The target is a bacterial DUF5615 domain-containing protein, or possibly a single domain of it. Its binding site consists largely of loops and adjoining helix residues, and is rich in acidic side chains and accessible backbone groups.

Target sequence: MRILLDENVDRRLKRDFTGGHEVVTVAEAGWVGKSNGEFLKLAEREFDVLLSTDKGIPHQQNLSGFDLTVLLLRARSNAYEDLAPLMDEVNAALESVESGTVVRISSDR

The binder is a nanobody that meets this site with its CDR2 and CDR3 loops. Residues are numbered sequentially along each chain, without an antibody numbering scheme, and every mutation is in the nanobody.

Starting design: QVQLVESGGGLVQAGDSLRLACAASGISIRYYAMGWFRQAPGKEREYIARIKRSGAFKYYADSVKGRYTISRDNAKNTAYLQMNSLKPEDTANYYCAANEGGGREMKEDEYDYWGQGTQVTVSS

Co-folded model of the target and the binder:
Amino acid sequence: MRILLDENVDRRLKRDFTGGHEVVTVAEAGWVGKSNGEFLKLAEREFDVLLSTDKGIPHQQNLSGFDLTVLLLRARSNAYEDLAPLMDEVNAALESVESGTVVRISSDR
Amino acid sequence: QVQLVESGGGLVQAGDSLRLACAASGISIRYYAMGWFRQAPGKEREYIARIKRSGAFKYYADSVKGRYTISRDNAKNTAYLQMNSLKPEDTANYYCAANEGGGREMKEDEYDYWGQGTQVTVSS
């Protein structure tokens, strides 16, 4: 699958994906500064999965209409050290994603 | 000039399988979602299947779900429809189509290019 890392996601997470996916950052795609609506329309055309920490995405948009899966990470911070422990769950979720859905992945407290 | 050419149709008996192919020229299907539609005599064209340009997500109408499988081979610039457990009700002209747009809507007016169709006839 082609996976897009949102702006708030540390690019070092690329190395933690398994399963032979193509992983691209928002900066590499050239999509910095787009509104969430414009951004999701571009993302659903070029990518299958958006990995994000932005809780606003499911509140601002009806994701059931997009041909895209959103993996929403929640950790103590957006620091690599706090997000990286979630990657085993991310890699497991990627085996069974459905478009038009949000999958929430949180760290234990 | 863009062409989509369907093949693999024919006359078969109920319970048989067929594999339709849709060969594209003038576009690279890796940039397009591919869909299959069918039209029985005297009926409106029915949307039956769609595959995302990446191949990651596939969609089927309820009437064919579990019996049909859409696939794509971007290297051969070809989309396929595997049709299993065919019924007389599946008798129709089958069309492939290409959609550059995104989204999950399954409407014929969203498709940019169309094939001329291949006939599938299923006898009892």

All structures and effects described here are computed, not measured. Each mutant is built on the best design so far and compared with it.

## Positions 52 and 54

This CDR2 mutant has arginine in place of Lys52 and leucine in place of Ser54. The lysine forms a salt bridge with target Asp48 and hydrogen-bonds to the backbone of target Glu44, Phe47 and Asp67; the serine hydrogen-bonds to Asp48. Predicted affinity turns out far lower, and no reliable binding geometry emerges. Arginine keeps the charge but may not fit lysine's niche, while leucine lacks serine's hydroxyl.

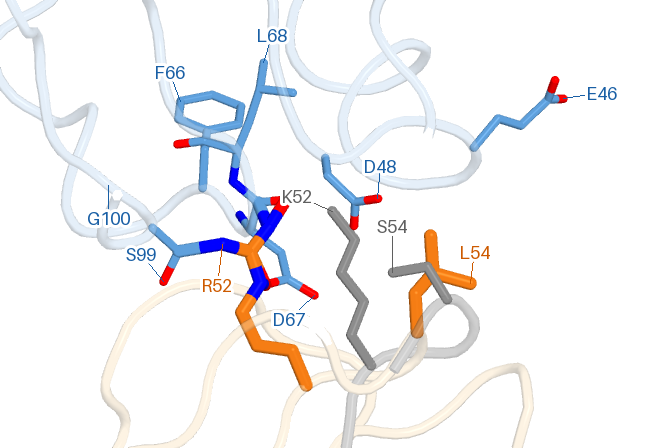
Arginine 52 and leucine 54 near target Asp48 and Asp67, with old side chains gray, new ones orange and target residues blue. Throughout, dashed lines are the polar contacts of just the one model drawn; the text follows the consensus of the predictions, so the two can differ.

## Positions 52 and 57

Histidine stands in place of Lys52, with its network of polar bonds, and glutamate in place of CDR2's Phe57, which rests against target Asp48, Asp67, Val97, Glu98 and Ser99. Modelled binding worsens greatly, leaving the nanobody's placement uncertain. Losing a positive charge and adding a negative one probably suits this acidic surface poorly.

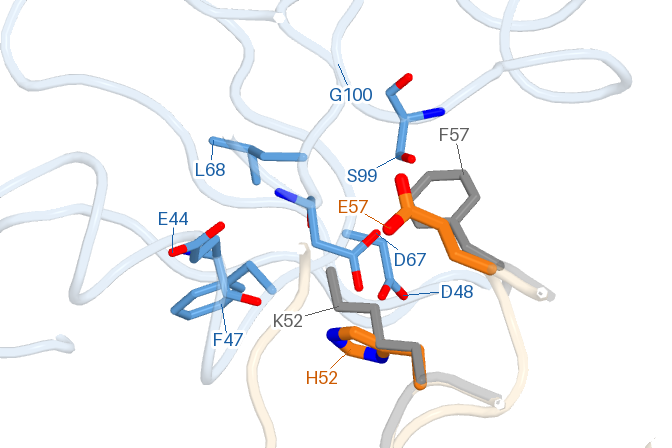
Histidine 52 and glutamate 57, overlaid on the earlier pose, near target Asp48 and Asp67.

## Positions 103 and 104

In CDR3, threonine comes in place of Gly103, whose backbone hydrogen-bonds to target Glu44, and leucine in place of Arg104, which hydrogen-bonds to target Ser64 and Ser99 and lies along Gly65 through Asp67. The prediction flags a large affinity loss, without a dependable complex. Threonine may strain the loop, and leucine cannot supply arginine's polar bonds.

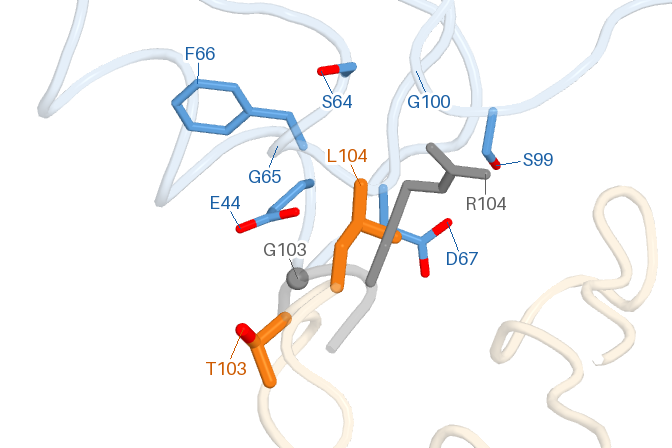
Threonine 103 and leucine 104 near target Glu44, Ser64 and Asp67.

## Positions 33 and 59

Serine appears in place of CDR1's Ala33, which has no steady target contact, and asparagine in place of CDR2's Tyr59, which hydrogen-bonds to target Asp67 and Ser99. The computed result is tighter binding, and both mutations are kept. Neither new residue holds a steady contact, so the contacts do not explain the gain.

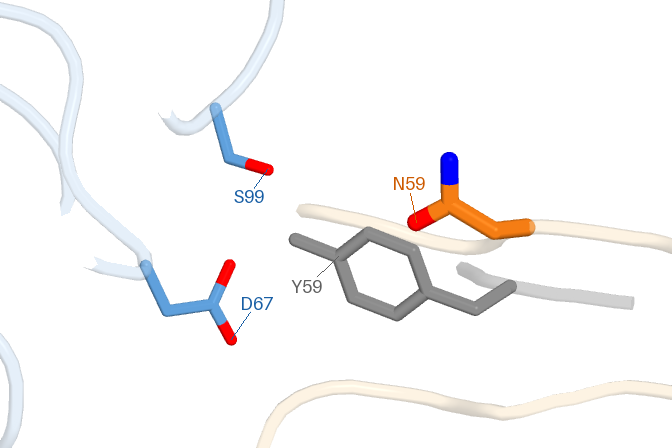
Asparagine in place of Tyr59, with target Asp67 and Ser99.

## Positions 99 and 105

This CDR3 mutant carries serine in place of Asn99, which has no lasting target contact, and glutamine in place of Glu105, which sits near target Asp67. Predicted affinity turns out higher, and both carry forward. Ser99 of the nanobody remains unengaged, and Gln105 only grazes Asp67. Relief of repulsion between like charges is a plausible reason.

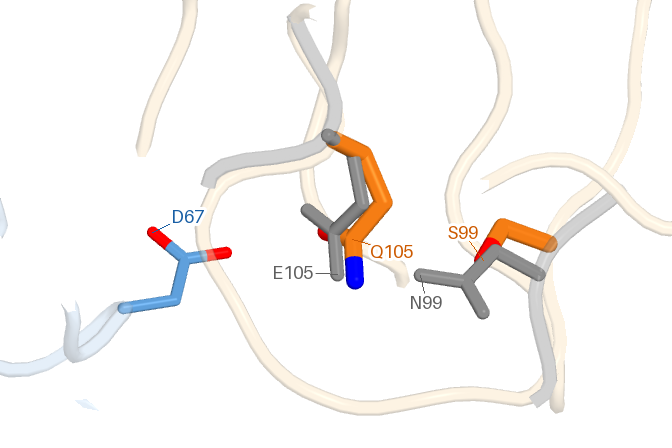
Serine 99 and glutamine 105, with target Asp67.

## Positions 52 and 57 again

Isoleucine goes in place of Lys52, the partner of target Asp48, and leucine in place of Phe57, which covers target Val97 through Ser99. Modelled binding deteriorates sharply, with no trustworthy pose. Aliphatic side chains presumably replace neither the charged amine nor the flat ring.

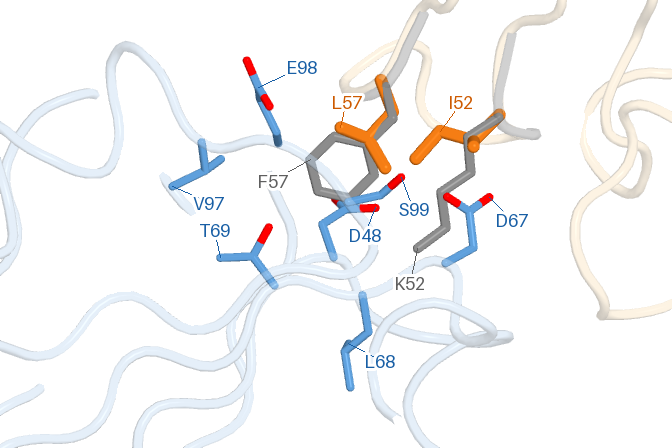
Isoleucine 52 and leucine 57, overlaid on the earlier pose, near target Asp48, Asp67 and Val97.

## Positions 52 and 56

Arginine in place of Lys52, again beside target Asp48, accompanies leucine in place of CDR2's Ala56, which nestles against target Met1 and Asp48. A large affinity loss is predicted, and the docking is unresolved. Both replacements are bulkier, so either could crowd the site.

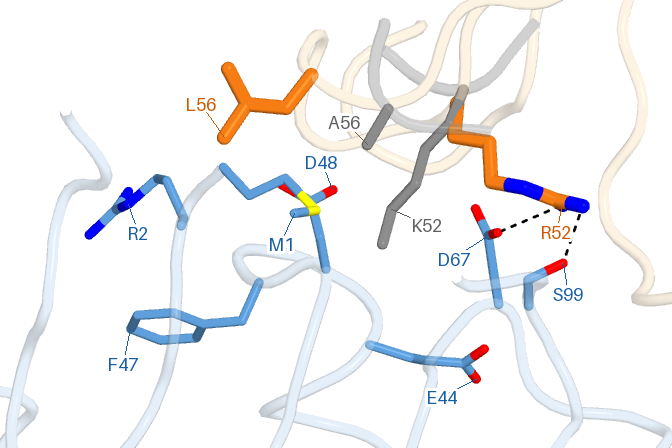
Arginine 52 and leucine 56 near target Met1 and Asp48.

## Positions 53 and 54

Valine comes in place of CDR2's Arg53, and aspartate in place of Ser54, the hydrogen-bond partner of target Asp48. The arginine pairs with target Glu46 and bonds to the backbone of target Arg45, close to that residue's positive charge. Computed binding is much weaker, with no settled geometry. Aspartate may repel Asp48, and valine offers no side-chain hydrogen bond.

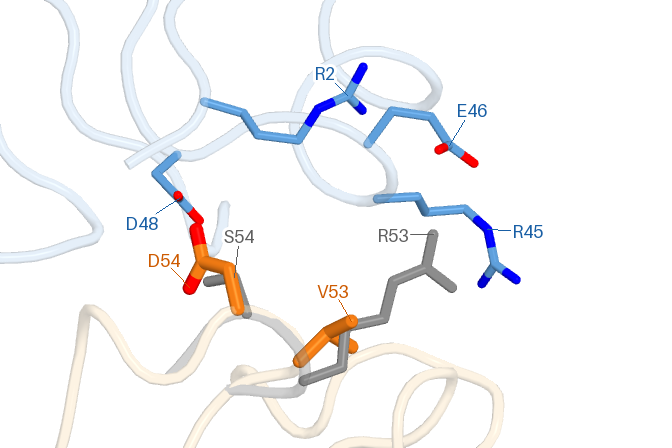
Valine 53 and aspartate 54, overlaid on the earlier pose, near target Arg45, Glu46 and Asp48.

## Positions 53 and 59

Tyrosine stands in place of Arg53, which engages target Arg45 and Glu46, and aspartate in place of Asn59, which now brushes target Ser99. Predicted affinity turns out far lower, and the pose is unreliable. The ring may fit badly, or the added negative charge may be unwelcome near target Asp67.

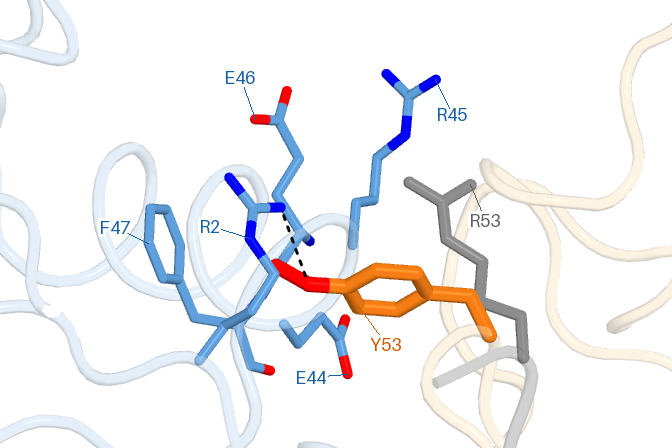
Tyrosine in place of Arg53, with target Arg45, Glu46 and Phe47.

## Positions 103 and 105

Here valine is in place of Gly103, the backbone partner of target Glu44, and glutamate in place of Gln105, which skims target Asp67. Modelled binding worsens greatly, without a credible complex. Valine, like threonine, branches close to the backbone and may distort it; glutamate probably restores the earlier repulsion.

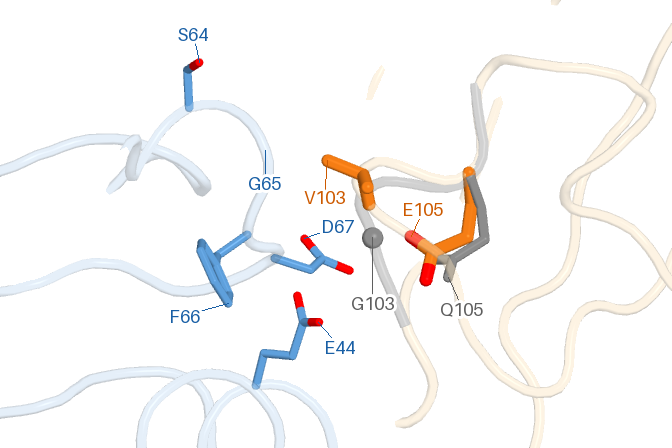
Valine 103 and glutamate 105, overlaid on the earlier pose, near target Glu44 and Asp67.

## Positions 53 and 109

Asparagine in place of Arg53, which contacts target Arg45 and Glu46, comes with glutamate in place of CDR3's Asp109, which has no steady target contact. The prediction flags an affinity gain, and both are retained. Asn53 gives up the salt bridge but keeps the bond to Arg45's backbone, while Glu109 stays unengaged. A neutral amide may preserve the useful bond without repelling Arg45.

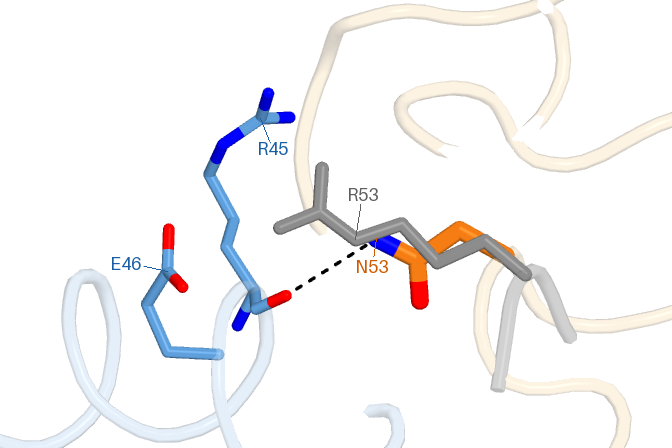
Asparagine in place of Arg53, with target Arg45 and Glu46.

## Positions 57 and 101

Leucine appears in place of Phe57, which covers target Val97 through Ser99, and serine in place of CDR3's Gly101, whose backbone bonds to target Arg45. Computed binding is much weaker, and no convincing pose results. Leucine may cover too little surface, or the loop may need glycine's flexibility.

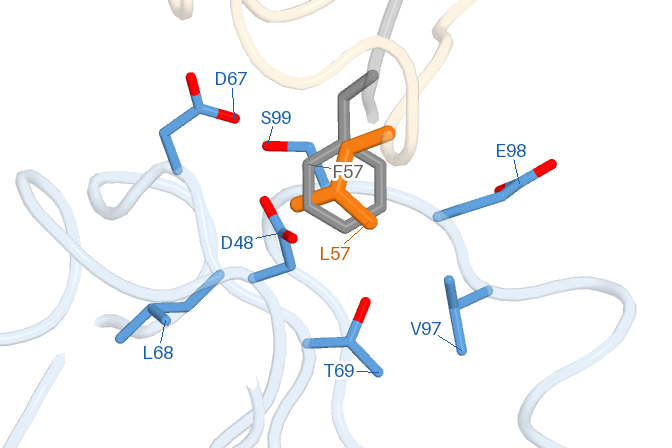
Leucine in place of Phe57, with target Asp67, Val97 and Ser99.

## Positions 104 and 105

Lysine goes in place of Arg104, which now bonds to the backbone of target Ser64 and leans on Phe66 and Asp67. Valine goes in place of Gln105, by now without a steady contact. Predicted affinity turns out higher, and both are adopted. Lys104 bonds to the backbone of both target Ser64 and Ser99, while Val105 stays unengaged. The compact amine may bridge these groups better.

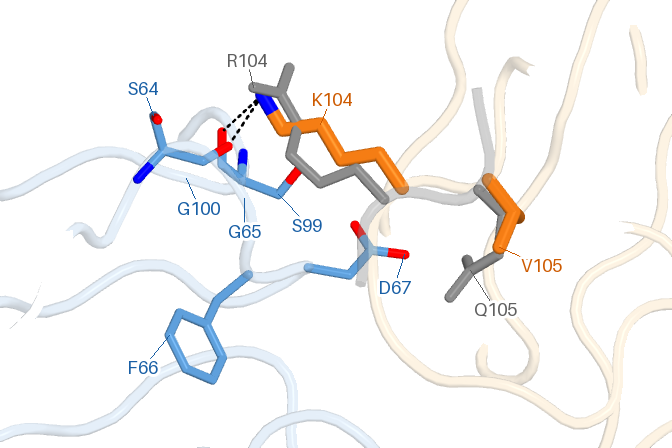
Lysine 104 and valine 105 near target Ser64, Asp67 and Ser99.

## Positions 54 and 57

Histidine comes in place of Ser54 and arginine in place of Phe57, both of which touch target Asp48. Modelled binding worsens greatly, and the placement is uncertain. Positive charge alone apparently does not suffice: histidine may be too large, and arginine may pack less well than the ring.

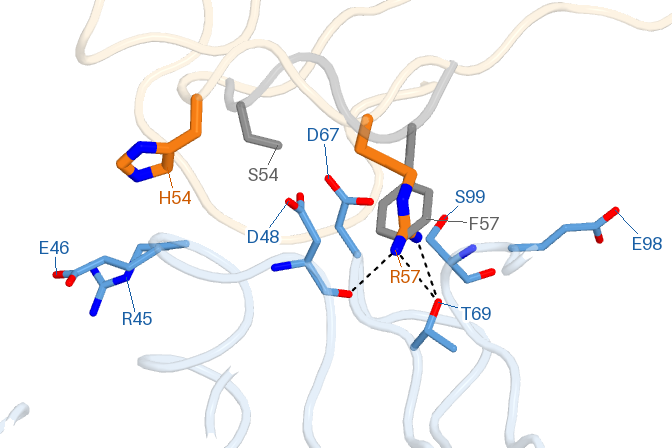
Histidine 54 and arginine 57 near target Asp48, Asp67 and Glu98.

## Positions 33 and 57

This mutant has histidine in place of Ser33, now lightly touching target Asp67, and leucine in place of Phe57, which also contacts Asp67. The prediction is a large affinity loss, with no dependable geometry. Leucine 57 has now fared badly with different partners, which implicates it without isolating it.

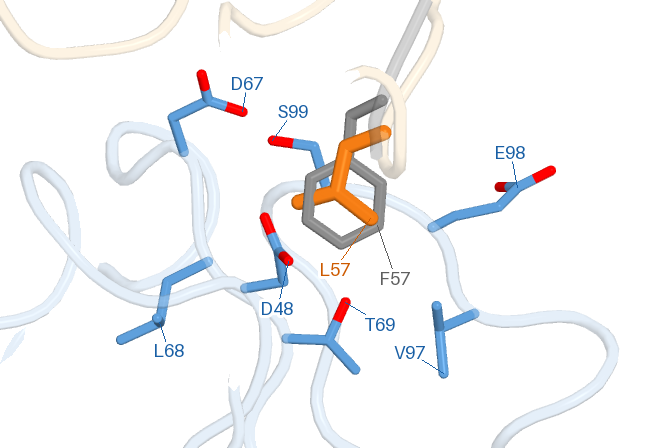
Leucine in place of Phe57, with target Asp48, Asp67 and Val97.

## Positions 53 and 56

Phenylalanine stands in place of both Asn53, bonded to the backbone of target Arg45, and Ala56, set against target Met1 and Asp48. Computed binding is much weaker. Phe53 lies against target Arg45, Glu46 and Phe47, Phe56 additionally reaches target Val97, and Lys104 meets target Asp67. However, position 53 loses its hydrogen bond, as does the nanobody's Arg50 with target Ser99. The extra packing seemingly cannot repay these losses.

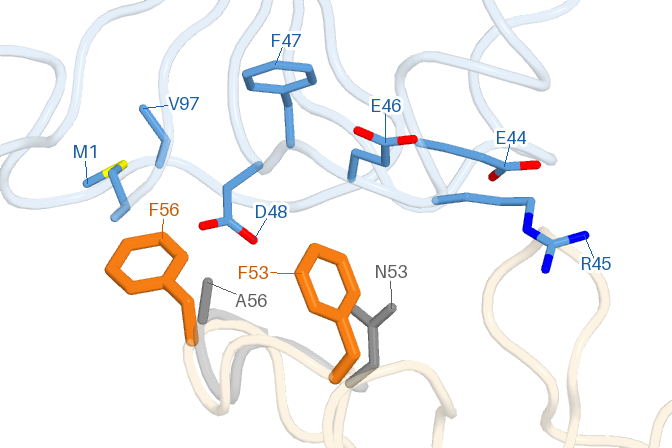
Phenylalanines 53 and 56 near target Met1, Arg45, Phe47 and Val97.

## Positions 33 and 57 again

Glutamine appears in place of both Ser33, at the edge of target Asp67, and Phe57, spread between target Asp48 and Ser99. Predicted affinity turns out far lower, without a reliable pose. A flexible amide probably substitutes poorly for the ring, and position 33 may have little room.

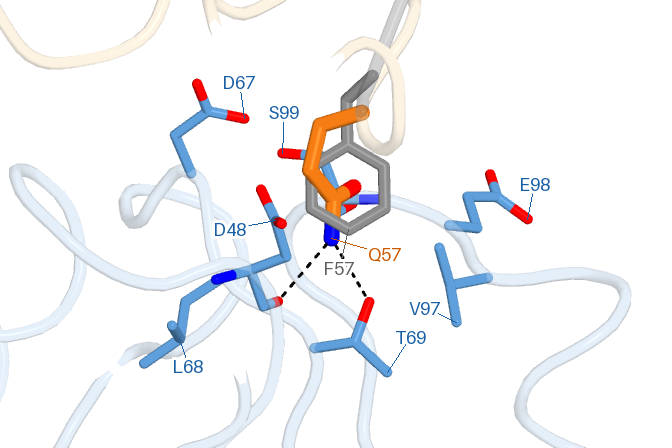
Glutamine in place of Phe57, with target Asp48, Val97 and Ser99.

## Positions 50 and 101

Lysine comes in place of CDR2's Arg50, which pairs with target Asp67 and hydrogen-bonds to target Ser99, and arginine in place of Gly101, now just grazing target Arg45. Modelled binding worsens greatly. Lys50 keeps the salt bridge but loses the hydrogen bond, and Arg101 adds no firm contact. Arginine's broader head may be needed at position 50, or position 101 may resist a side chain.

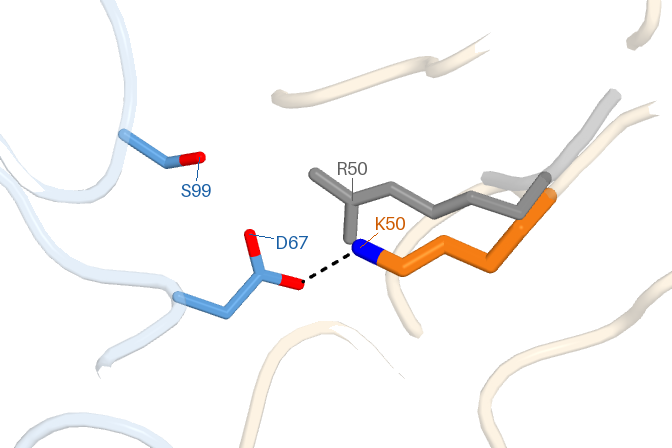
Lysine in place of Arg50, with target Asp67 and Ser99.

## What the target wants

The best design overall is the mutant that introduces Lys104 and Val105, which also inherits Ser33, Asn53, Asn59, Ser99 and Glu109. Its predicted binding is far better than that of the starting design, although the modelled interface is only moderately certain.

Final design: QVQLVESGGGLVQAGDSLRLACAASGISIRYYSMGWFRQAPGKEREYIARIKNSGAFKNYADSVKGRYTISRDNAKNTAYLQMNSLKPEDTANYYCAASEGGGKVMKEEEYDYWGQGTQVTVSS

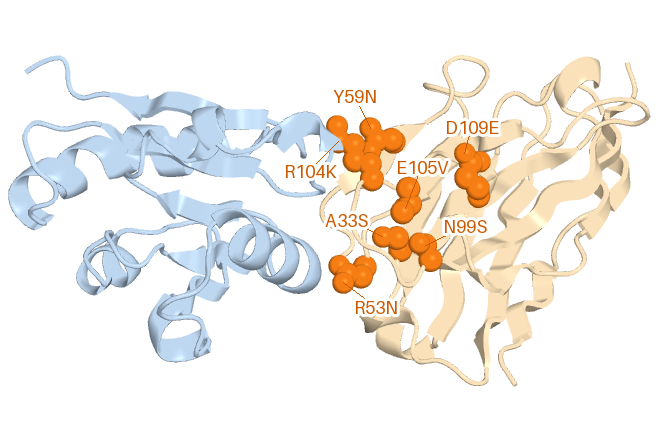
The final complex, with the target pale blue, the nanobody pale orange and side chains that differ from the start as orange spheres.

Because mutations come in pairs, each position's preference is an inference. The predictions favor precisely placed positive groups: Arg50 at target Asp67, Lys52 at target Asp48 and the surrounding backbone, and Lys104 between target Ser64 and Ser99. They favor an aromatic ring at 57, small residues at 54 and 56, a neutral hydrogen-bonding side chain at 53, and glycines at 101 and 103, where CDR3's backbone meets target Glu44 and Arg45.

They disfavor acidic side chains near target Asp48 and Asp67, added bulk at the small positions, and hydrophobic packing bought at the cost of hydrogen bonds. Arginine and lysine should not be assumed interchangeable, since the favored choice differs from one position to the next.